User: The target is a GNAT-family acetyltransferase from Bacillales, possibly just one domain of it.

Target sequence: MDYKIISTLDEQQIIELYELYQQEWWTNTRKLEDIIVMLEHTDILIGICDNITNRLIGFIRVLSDFVYKALIFDVIIHEEYQGNGLGRVLLDQVTTHPKLQSVQHLELYCKSDKISLYEKWGFTNEIGDIQLMRKTGK

Starting 72-residue minibinder: NEMIEELKDAAERLLESHKERIEEYPIDEEKIKAFEKEIEEAEKKAKTEEDYRKVQRMLVKLLRMIIKVIKR

Folding the sequences together gives this model.
């Protein structure tokens, strides 16, 4: 498959990210103006573009202080391009990223049926007696 | 175009709700106003789907300009 990896999004690619977010139930309510704010506050992003169509077909983003934590969000592959190893490309790019090599912990949220998938990159859900506490905003 | 109207509404809301913040940066405020006028002219001339896609990209750029000023 002929693709390229990008680390910034231009205006067209931001629109295409919005379209990609419509694909997933957990991102399909995001407004384009909020995505622009989100991107302004994103520390690292990786995009995959199809070299033939120049379309954005894969995305992953990271928030990090570059010392203690990096939290991975929004691992999305365009549905027509799934099954081509692109999810692996995204995770490899993040887990080998030069800026993240000294960070104490790389973390992500996933459903329980995805735990074995992420274990392939060294992630584990066995991190002791730690609970997620959530306060829902207005 | 639905996306164009959503983006115009978003820009209007951000400019109004952060008016005092944006007024602290008059050079940037003038650039924003000038670009709004360019977008208005581009929209008036738009006829093809490609023309409207260009207007969408211009509106995304406008929002990025506004958000960067607000973030200061």
């Amino acid at each position: 498959m002929d693709y390229k990896i990008i680390s910034t999004l231009d205006e067209q690619q931001i629109i295409e990210l919005y379209e990609l977010y419509q694909q997933e139930w957990w991102t399909n309510t995001r407004k384009l103006e909020d995505i622009i704010v989100m991107l302004e506050h994103t520390d690292i992003l990786i995009g995959i573009c199809d070299n033939i169509t120049n379309r954005l077909i894969g995305f992953i983003r990271v928030l990090s202080d570059f010392v203690y934590k990096a939290l991975i969000f929004d691992v999305i592959i365009h549905e027509e391009y799934q099954g081509n190893g692109l999810g692996r490309v995204l995770l490899d790019q993040v887990t080998t990223h030069p800026k993240l090599q000294s960070v104490q912990h790389l973390e992500l949220y996933c459903k329980s049926d995805k735990i074995s998938l992420y274990e392939k990159w060294g992630f584990t859900n066995e991190i002791g007696d730690i609970q997620l506490m959530r306060k829902t905003g207005k | 175009n639905e996306m164009i109207e959503e983006l115009k509404d978003a820009a209007e809301r951000l400019l109004e709700s952060h008016k005092e913040r944006i007024e602290e940066y008059p050079i940037d405020e003038e650039k924003i106003k000038a670009f709004e006028k360019e977008i208005e002219e581009a929209e008036k001339k738009a006829k093809t789907e490609e023309d409207y896609r260009k207007v969408q990209r211009m509106l995304v750029k406008l929002l990025r300009m506004i958000i960067k000023v607000i973030k200061r």

How does this design sit?

Model: Its first and third helices lie against a mostly helical patch. Binder Met3, Leu7, Val60, Leu63 and Ile67 cover a hydrophobic surface comprising target Ile14, Ile15, Tyr18, Leu32, Ile36 and Val37. Around it, binder Arg13, Arg53, Arg64 and Lys71 form salt bridges with target Glu33, Glu19, Glu11 and Glu40, respectively. All structures and binding changes here are computed predictions, not measurements.

User: What happens with Arg64Pro and Lys68Leu in the binder?

Model: This candidate is predicted to bind far worse, with no reliable placement on the target. Arg64 pairs with target Glu11, and Lys68 rests against target Glu40. The mutations remove both positive charges, and proline probably disrupts the third helix too.

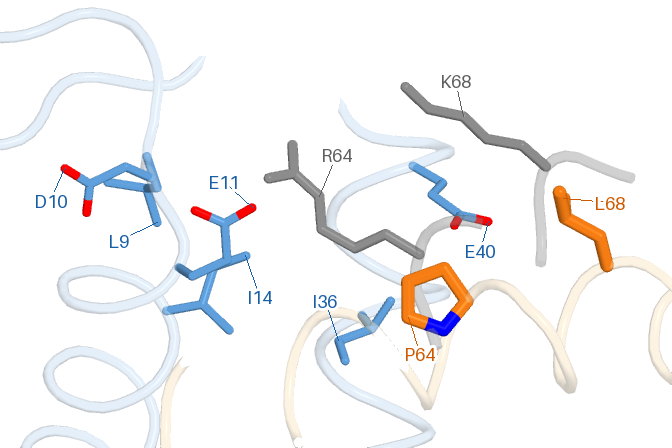
Arg64Pro and Lys68Leu near target Glu11, Ile14 and Glu40, with old side chains gray, new ones orange and target residues blue. Each close-up shows one of several predicted models, with close polar atoms joined by dashes; the text counts only contacts that most of the models share.

User: And Gln56Ile, Arg57Gln, Val60Ala and Lys71Ser?

Model: A large predicted loss, and the binding position becomes uncertain. Alanine offers less than Val60 to the target's isoleucines, while serine cannot reproduce Lys71's salt bridge to target Glu40. Either could matter, as could the other mutations.

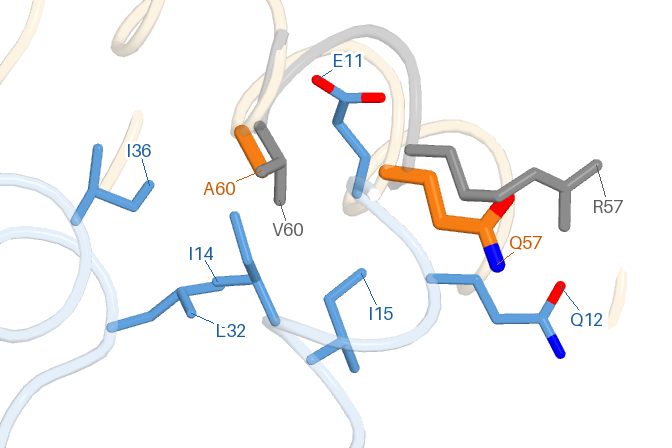
Val60Ala and Arg57Gln beside target Glu11, Gln12, Ile14 and Ile15.

User: What about Leu63Met alone?

Model: The modelled interface improves, making this the current lead. Methionine keeps leucine's contacts with target Glu33 and Ile36 and also reaches Leu32, probably because its longer, flexible chain follows the surface more closely. Binder Glu6 also gains a hydrogen bond to target Tyr18, although binder Met3 leaves target Leu32.

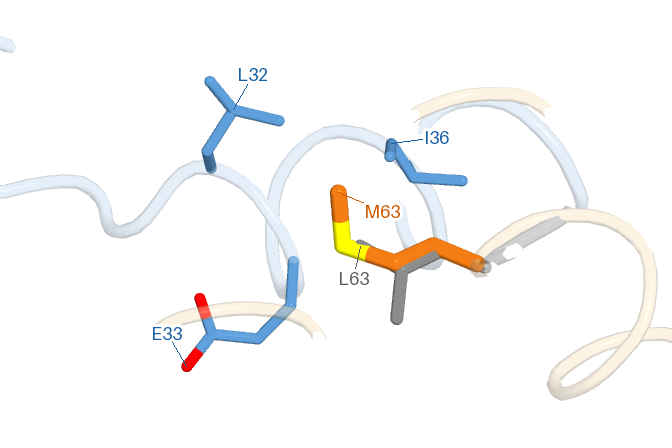
Leu63Met with target Leu32, Glu33 and Ile36.

User: How do Asp9Gly and Ile67Ala fare on that background?

Model: They give a better predicted binder, and both join the current lead. Binder position 9 makes no lasting contact either way. Ala67 gives up target Ile36 but keeps Val37 and Glu40, while the salt bridge to Glu40 passes from binder Lys71 to Lys68. A smaller residue may let the helix settle better, though neither mutation is assessed alone.

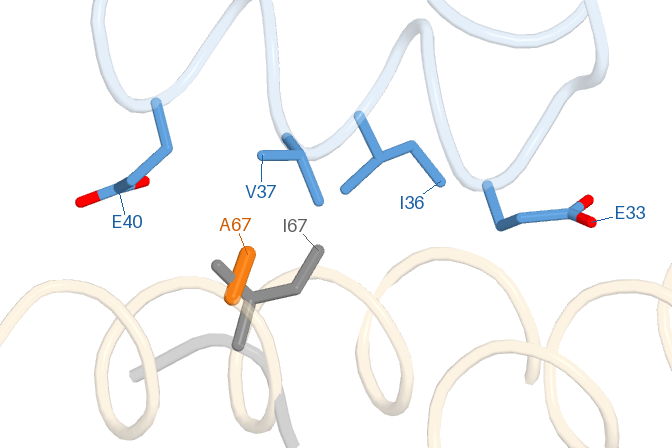
Ile67Ala near target Ile36, Val37 and Glu40.

User: Suppose we introduce Met63Phe and Lys68Met.

Model: The modelled interface deteriorates sharply. Phe63 loses methionine's contact with target Leu32, and uncharged Met68 only grazes target Glu40, where lysine forms a salt bridge. A rigid ring and a missing charge are both plausible causes.

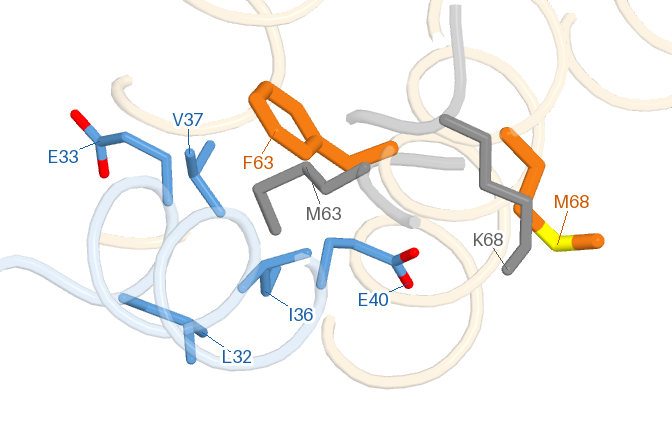
Met63Phe and Lys68Met with target Leu32, Glu33, Ile36 and Glu40.

User: What of Leu7Tyr, Leu14Asn, Gln56Leu and Met63Leu?

Model: This is a much poorer predicted binder. Tyr7 moves from target Leu32 to Glu19, and Asn14 from target Glu33 to Tyr18 and Leu32, suggesting that the first helix shifts. Leu63 retains methionine's partners and Leu56 meets target Ile15. New hydrogen bonds appear, but apparently cannot make up for the disturbed packing.

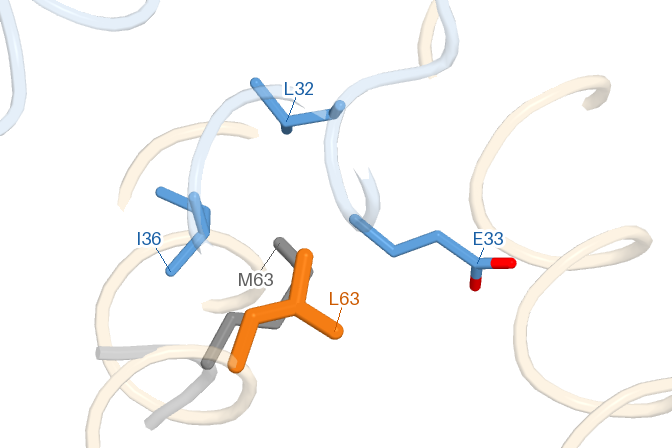
Met63Leu beside target Leu32, Glu33 and Ile36.

User: And Leu7Trp, Leu14Lys, Val60Arg and Ala67Tyr?

Model: The predicted loss is large, with no dependable bound arrangement. Val60 sits against target Ile14 and Ile15, an awkward environment for a long, charged arginine. Tryptophan and tyrosine may also crowd the spaces by target Leu32 and Val37.

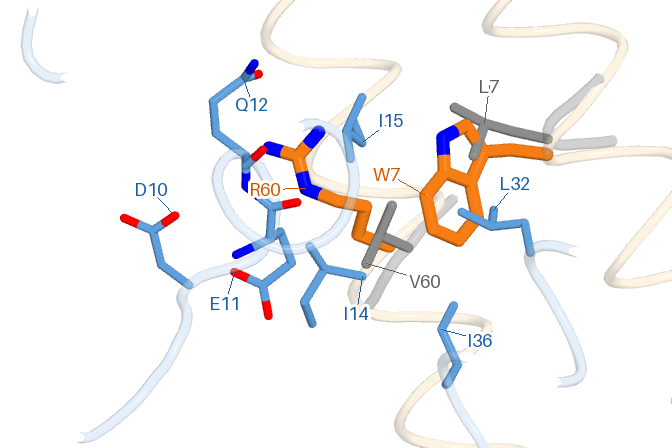
Val60Arg and Leu7Trp, overlaid on the earlier design's pose, near target Ile14, Ile15 and Leu32.

User: How about Ala10Glu, Leu14Thr, Val60Asp and Ile70Thr?

Model: This candidate is predicted to bind much worse and cannot be placed with confidence. In the current lead's arrangement, binder Glu10 would face target Glu33, and binder Asp60 would face target Glu11 and its neighboring isoleucines. Repulsion and charge burial are likely, although the threonines may contribute.

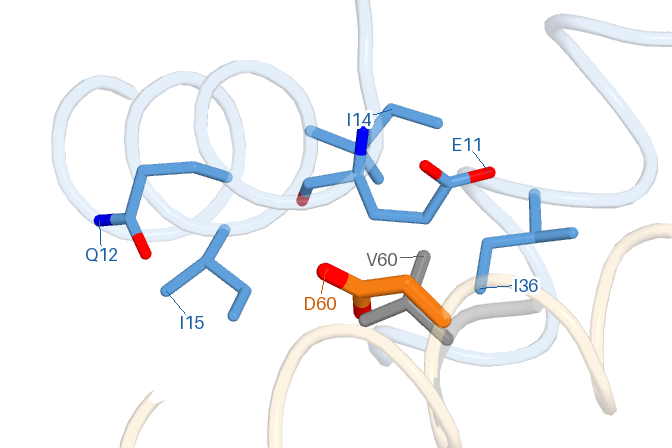
Val60Asp, overlaid on the earlier design's pose, beside target Glu11, Ile14 and Ile15.

User: What do Glu6Gln and Arg64Lys do?

Model: Predicted binding is essentially unchanged, so the current lead stays. Lys64 preserves arginine's salt bridge to target Glu11 and its packing against Ile14. Gln6 loses the hydrogen bond to target Tyr18, which suggests that bond contributes little.

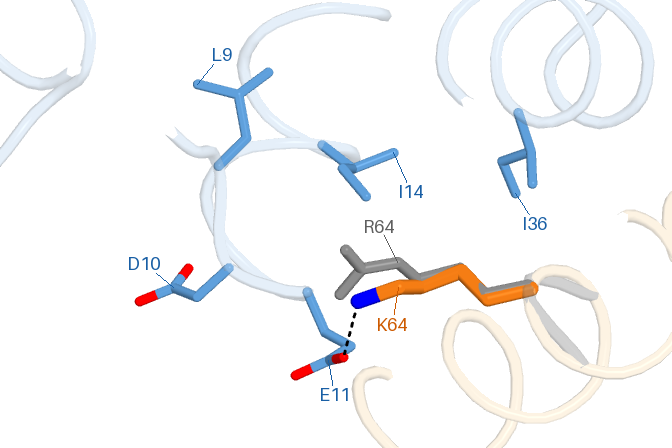
Arg64Lys with target Glu11 and Ile14.

User: Take Glu6Leu, Ala10Ser, Met63Leu and Ile66Met together.

Model: The modelled interface deteriorates markedly. Leu6 packs against target Tyr18 and Leu32, Ser10 hydrogen-bonds to target Glu33, and binder position 66 stays out of contact. However, Leu63 keeps only target Ile36, and binder Lys68 loses its salt bridge. Thinner central packing may be responsible, but the effects are entangled.

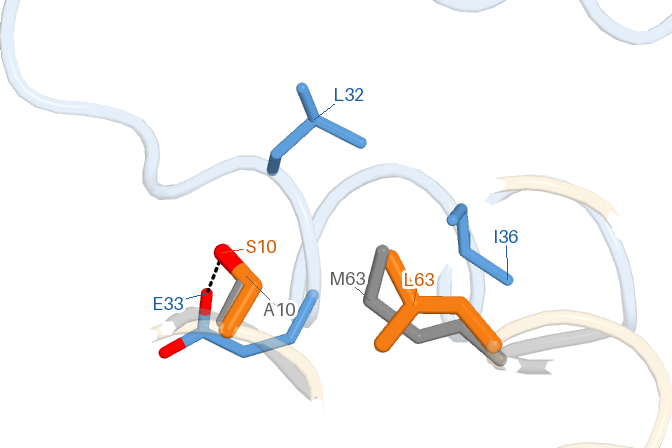
Met63Leu and Ala10Ser near target Leu32, Glu33 and Ile36.

User: What about Glu6Leu with Arg53His, Arg57Leu and Lys61Arg?

Model: This is a predicted gain, and the current lead takes all four. Leu6 trades a hydrogen bond for hydrophobic contact with target Tyr18 and Leu32. His53 hydrogen-bonds to target Gln12, where Arg53 by now has no stable partner. Leu57 touches target Gln12 as well as Glu11, and Arg61 adds a salt bridge to Glu11. Binder Arg64 also reaches the backbone of target Leu9. No single mutation can be credited.

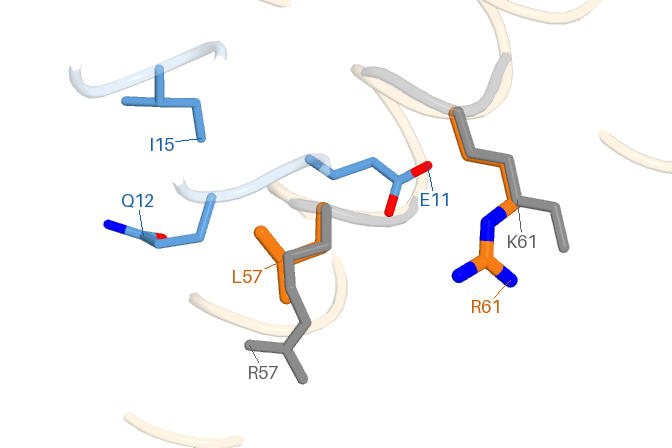
Arg57Leu and Lys61Arg beside target Glu11 and Gln12.

User: And Arg64Asn with Lys71Asn?

Model: The result is a poorer predicted binder. Short, neutral Asn64 loses both the salt bridge to target Glu11 and the backbone hydrogen bond to Leu9. Asn71 exchanges a hydrogen bond to target Glu40's backbone for one to His41. Given that lysine is tolerated at binder position 64, length and charge there probably matter.

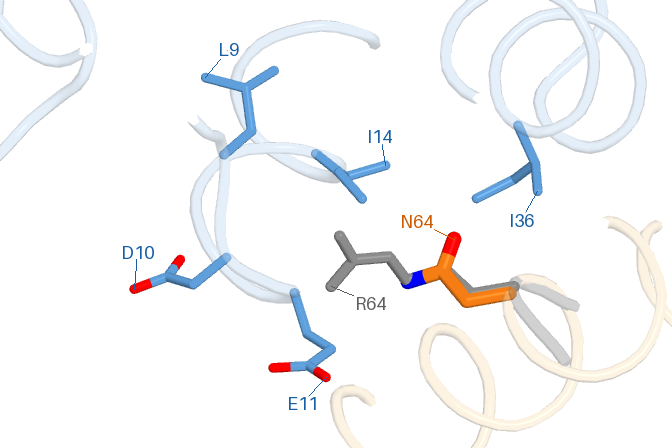
Arg64Asn near target Leu9, Glu11 and Ile14.

User: How do Leu7Phe, Ala10Val, Ala67Pro and Ile70Phe compare?

Model: They bring a large predicted loss, and no convincing complex emerges. Proline may distort the helix where Ala67 meets target Val37 and Glu40, while Phe7 and Val10 add bulk against target Leu32 and Glu33.

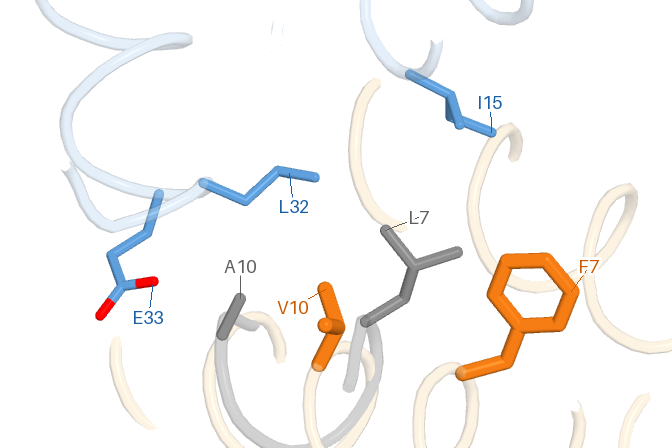
Ala10Val and Leu7Phe, overlaid on the earlier design's pose, near target Leu32 and Glu33.

User: What happens with Arg13Ala and Ala67Asp?

Model: The candidate is predicted to bind far worse. Ala13 still touches target Glu33 but cannot form arginine's salt bridge. Asp67 loses target Val37 and puts a negative charge beside Glu40, whose salt bridge with binder Lys68 disappears. Both mutations appear to weaken charge complementarity.

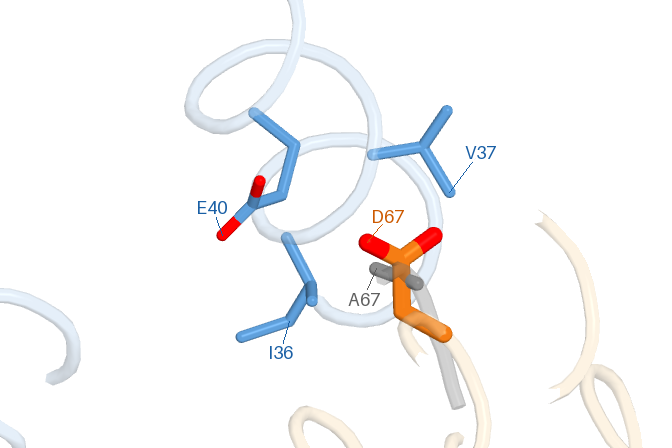
Ala67Asp with target Ile36, Val37 and Glu40.

User: And Arg13Gln with Ala67Arg?

Model: The modelled interface deteriorates substantially. Arg67 gains a salt bridge to target Glu40, but Gln13 loses the one to Glu33, and binder Leu6 and Met63 both leave target Leu32. Arginine's bulk may displace the binder. Alternatively, losing Arg13 may explain much of this result and the previous one.

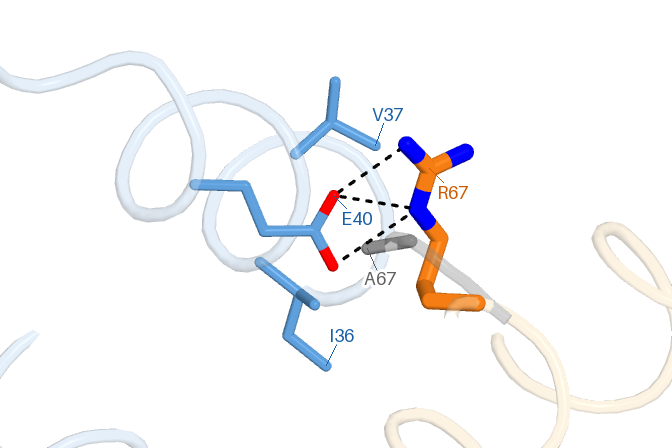
Ala67Arg with target Ile36, Val37 and Glu40.

User: What does Lys45Asn do?

Model: There is no appreciable predicted gain or loss, and it is not carried forward. This position lies on the binder's second helix, where neither side chain makes sustained contact with the target.

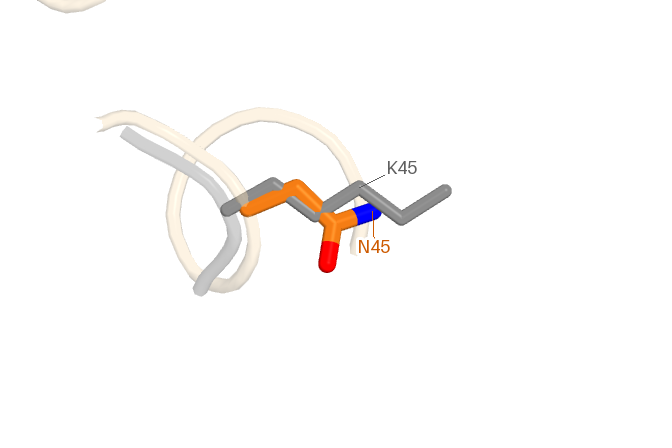
Lys45Asn, with no target residue close enough to draw.

User: And Val60Tyr?

Model: It makes a far poorer predicted binder, with no trustworthy placement. Valine nestles against target Glu11, Ile14 and Ile15, where a large ring probably cannot fit. Being the only mutation, it shows that this position alone can undo the modelled interface.

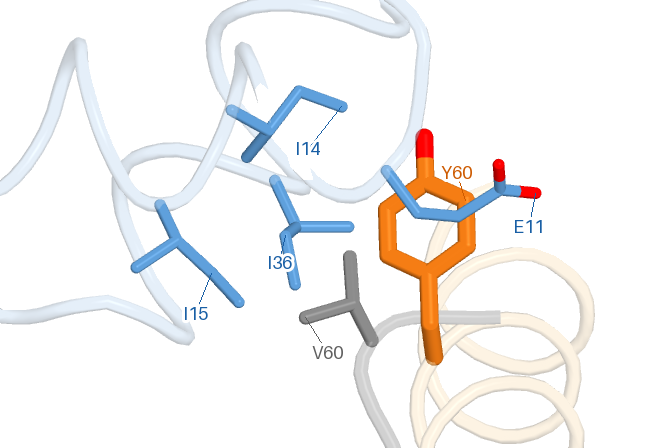
Val60Tyr beside target Glu11, Ile14 and Ile15.

User: What about Ala10Ser and Ser17Gly?

Model: The candidate is predicted to bind about equally well, so the current lead stands. Ser10 keeps alanine's contact with target Glu33 and adds a hydrogen bond, without evident benefit. Binder position 17 has no persistent contact before or after.

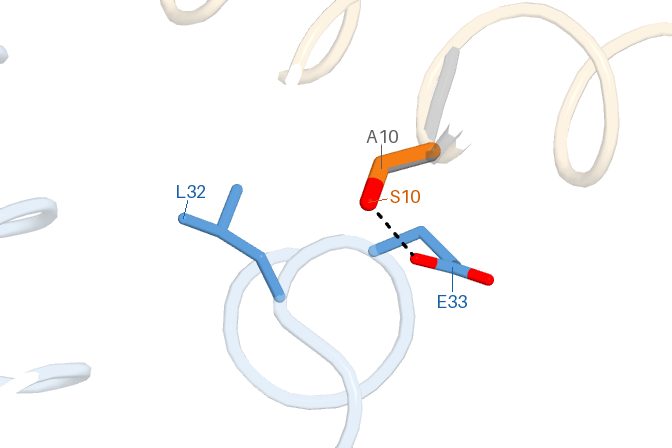
Ala10Ser near target Leu32 and Glu33.

User: Which design comes out best overall?

Model: The one carrying Glu6Leu, Asp9Gly, Arg53His, Arg57Leu, Lys61Arg, Leu63Met and Ile67Ala. It is predicted to bind far better than the starting design, with a confidently modelled interface.

Its sequence: NEMIELLKGAAERLLESHKERIEEYPIDEEKIKAFEKEIEEAEKKAKTEEDYHKVQLMLVRLMRMIAKVIKR

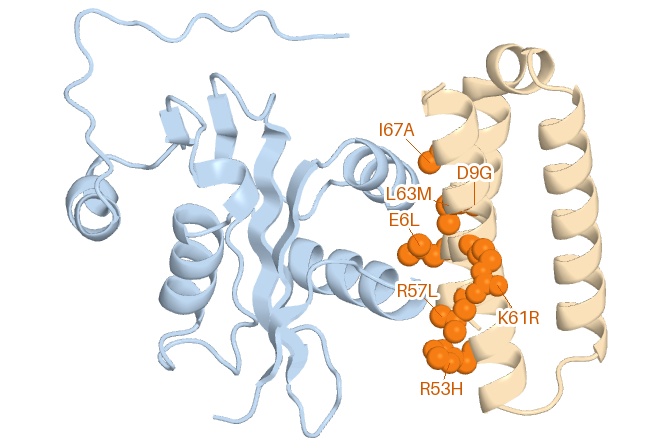
The final complex, with the target pale blue, the binder pale orange and side chains that differ from the start as orange spheres.

User: So what does this target want from a binder?

Model: The predictions favor a closely fitted hydrophobic center. That means compact valine at binder position 60 against target Ile14 and Ile15, and flexible methionine at 63 across target Leu32, Glu33 and Ile36. The best design also has leucines at 6 and 7 by target Leu32, and small residues at 10 and 67, though support for these comes from combined mutations.

Around that center, the predictions favor long, positive side chains facing the target's glutamates: binder Arg13 for Glu33, Arg61 and arginine or lysine at 64 for Glu11, and Lys68 for Glu40. Binder Lys71 holds Glu40's backbone, while His53 and Leu57 cover target Gln12.

They argue against bulk or charge at binder positions 60 and 67, acidic residues facing glutamates, proline in the third helix, and removing the salt bridges at 13 and 64. An extra hydrogen bond or salt bridge seems a poor trade if it costs central packing.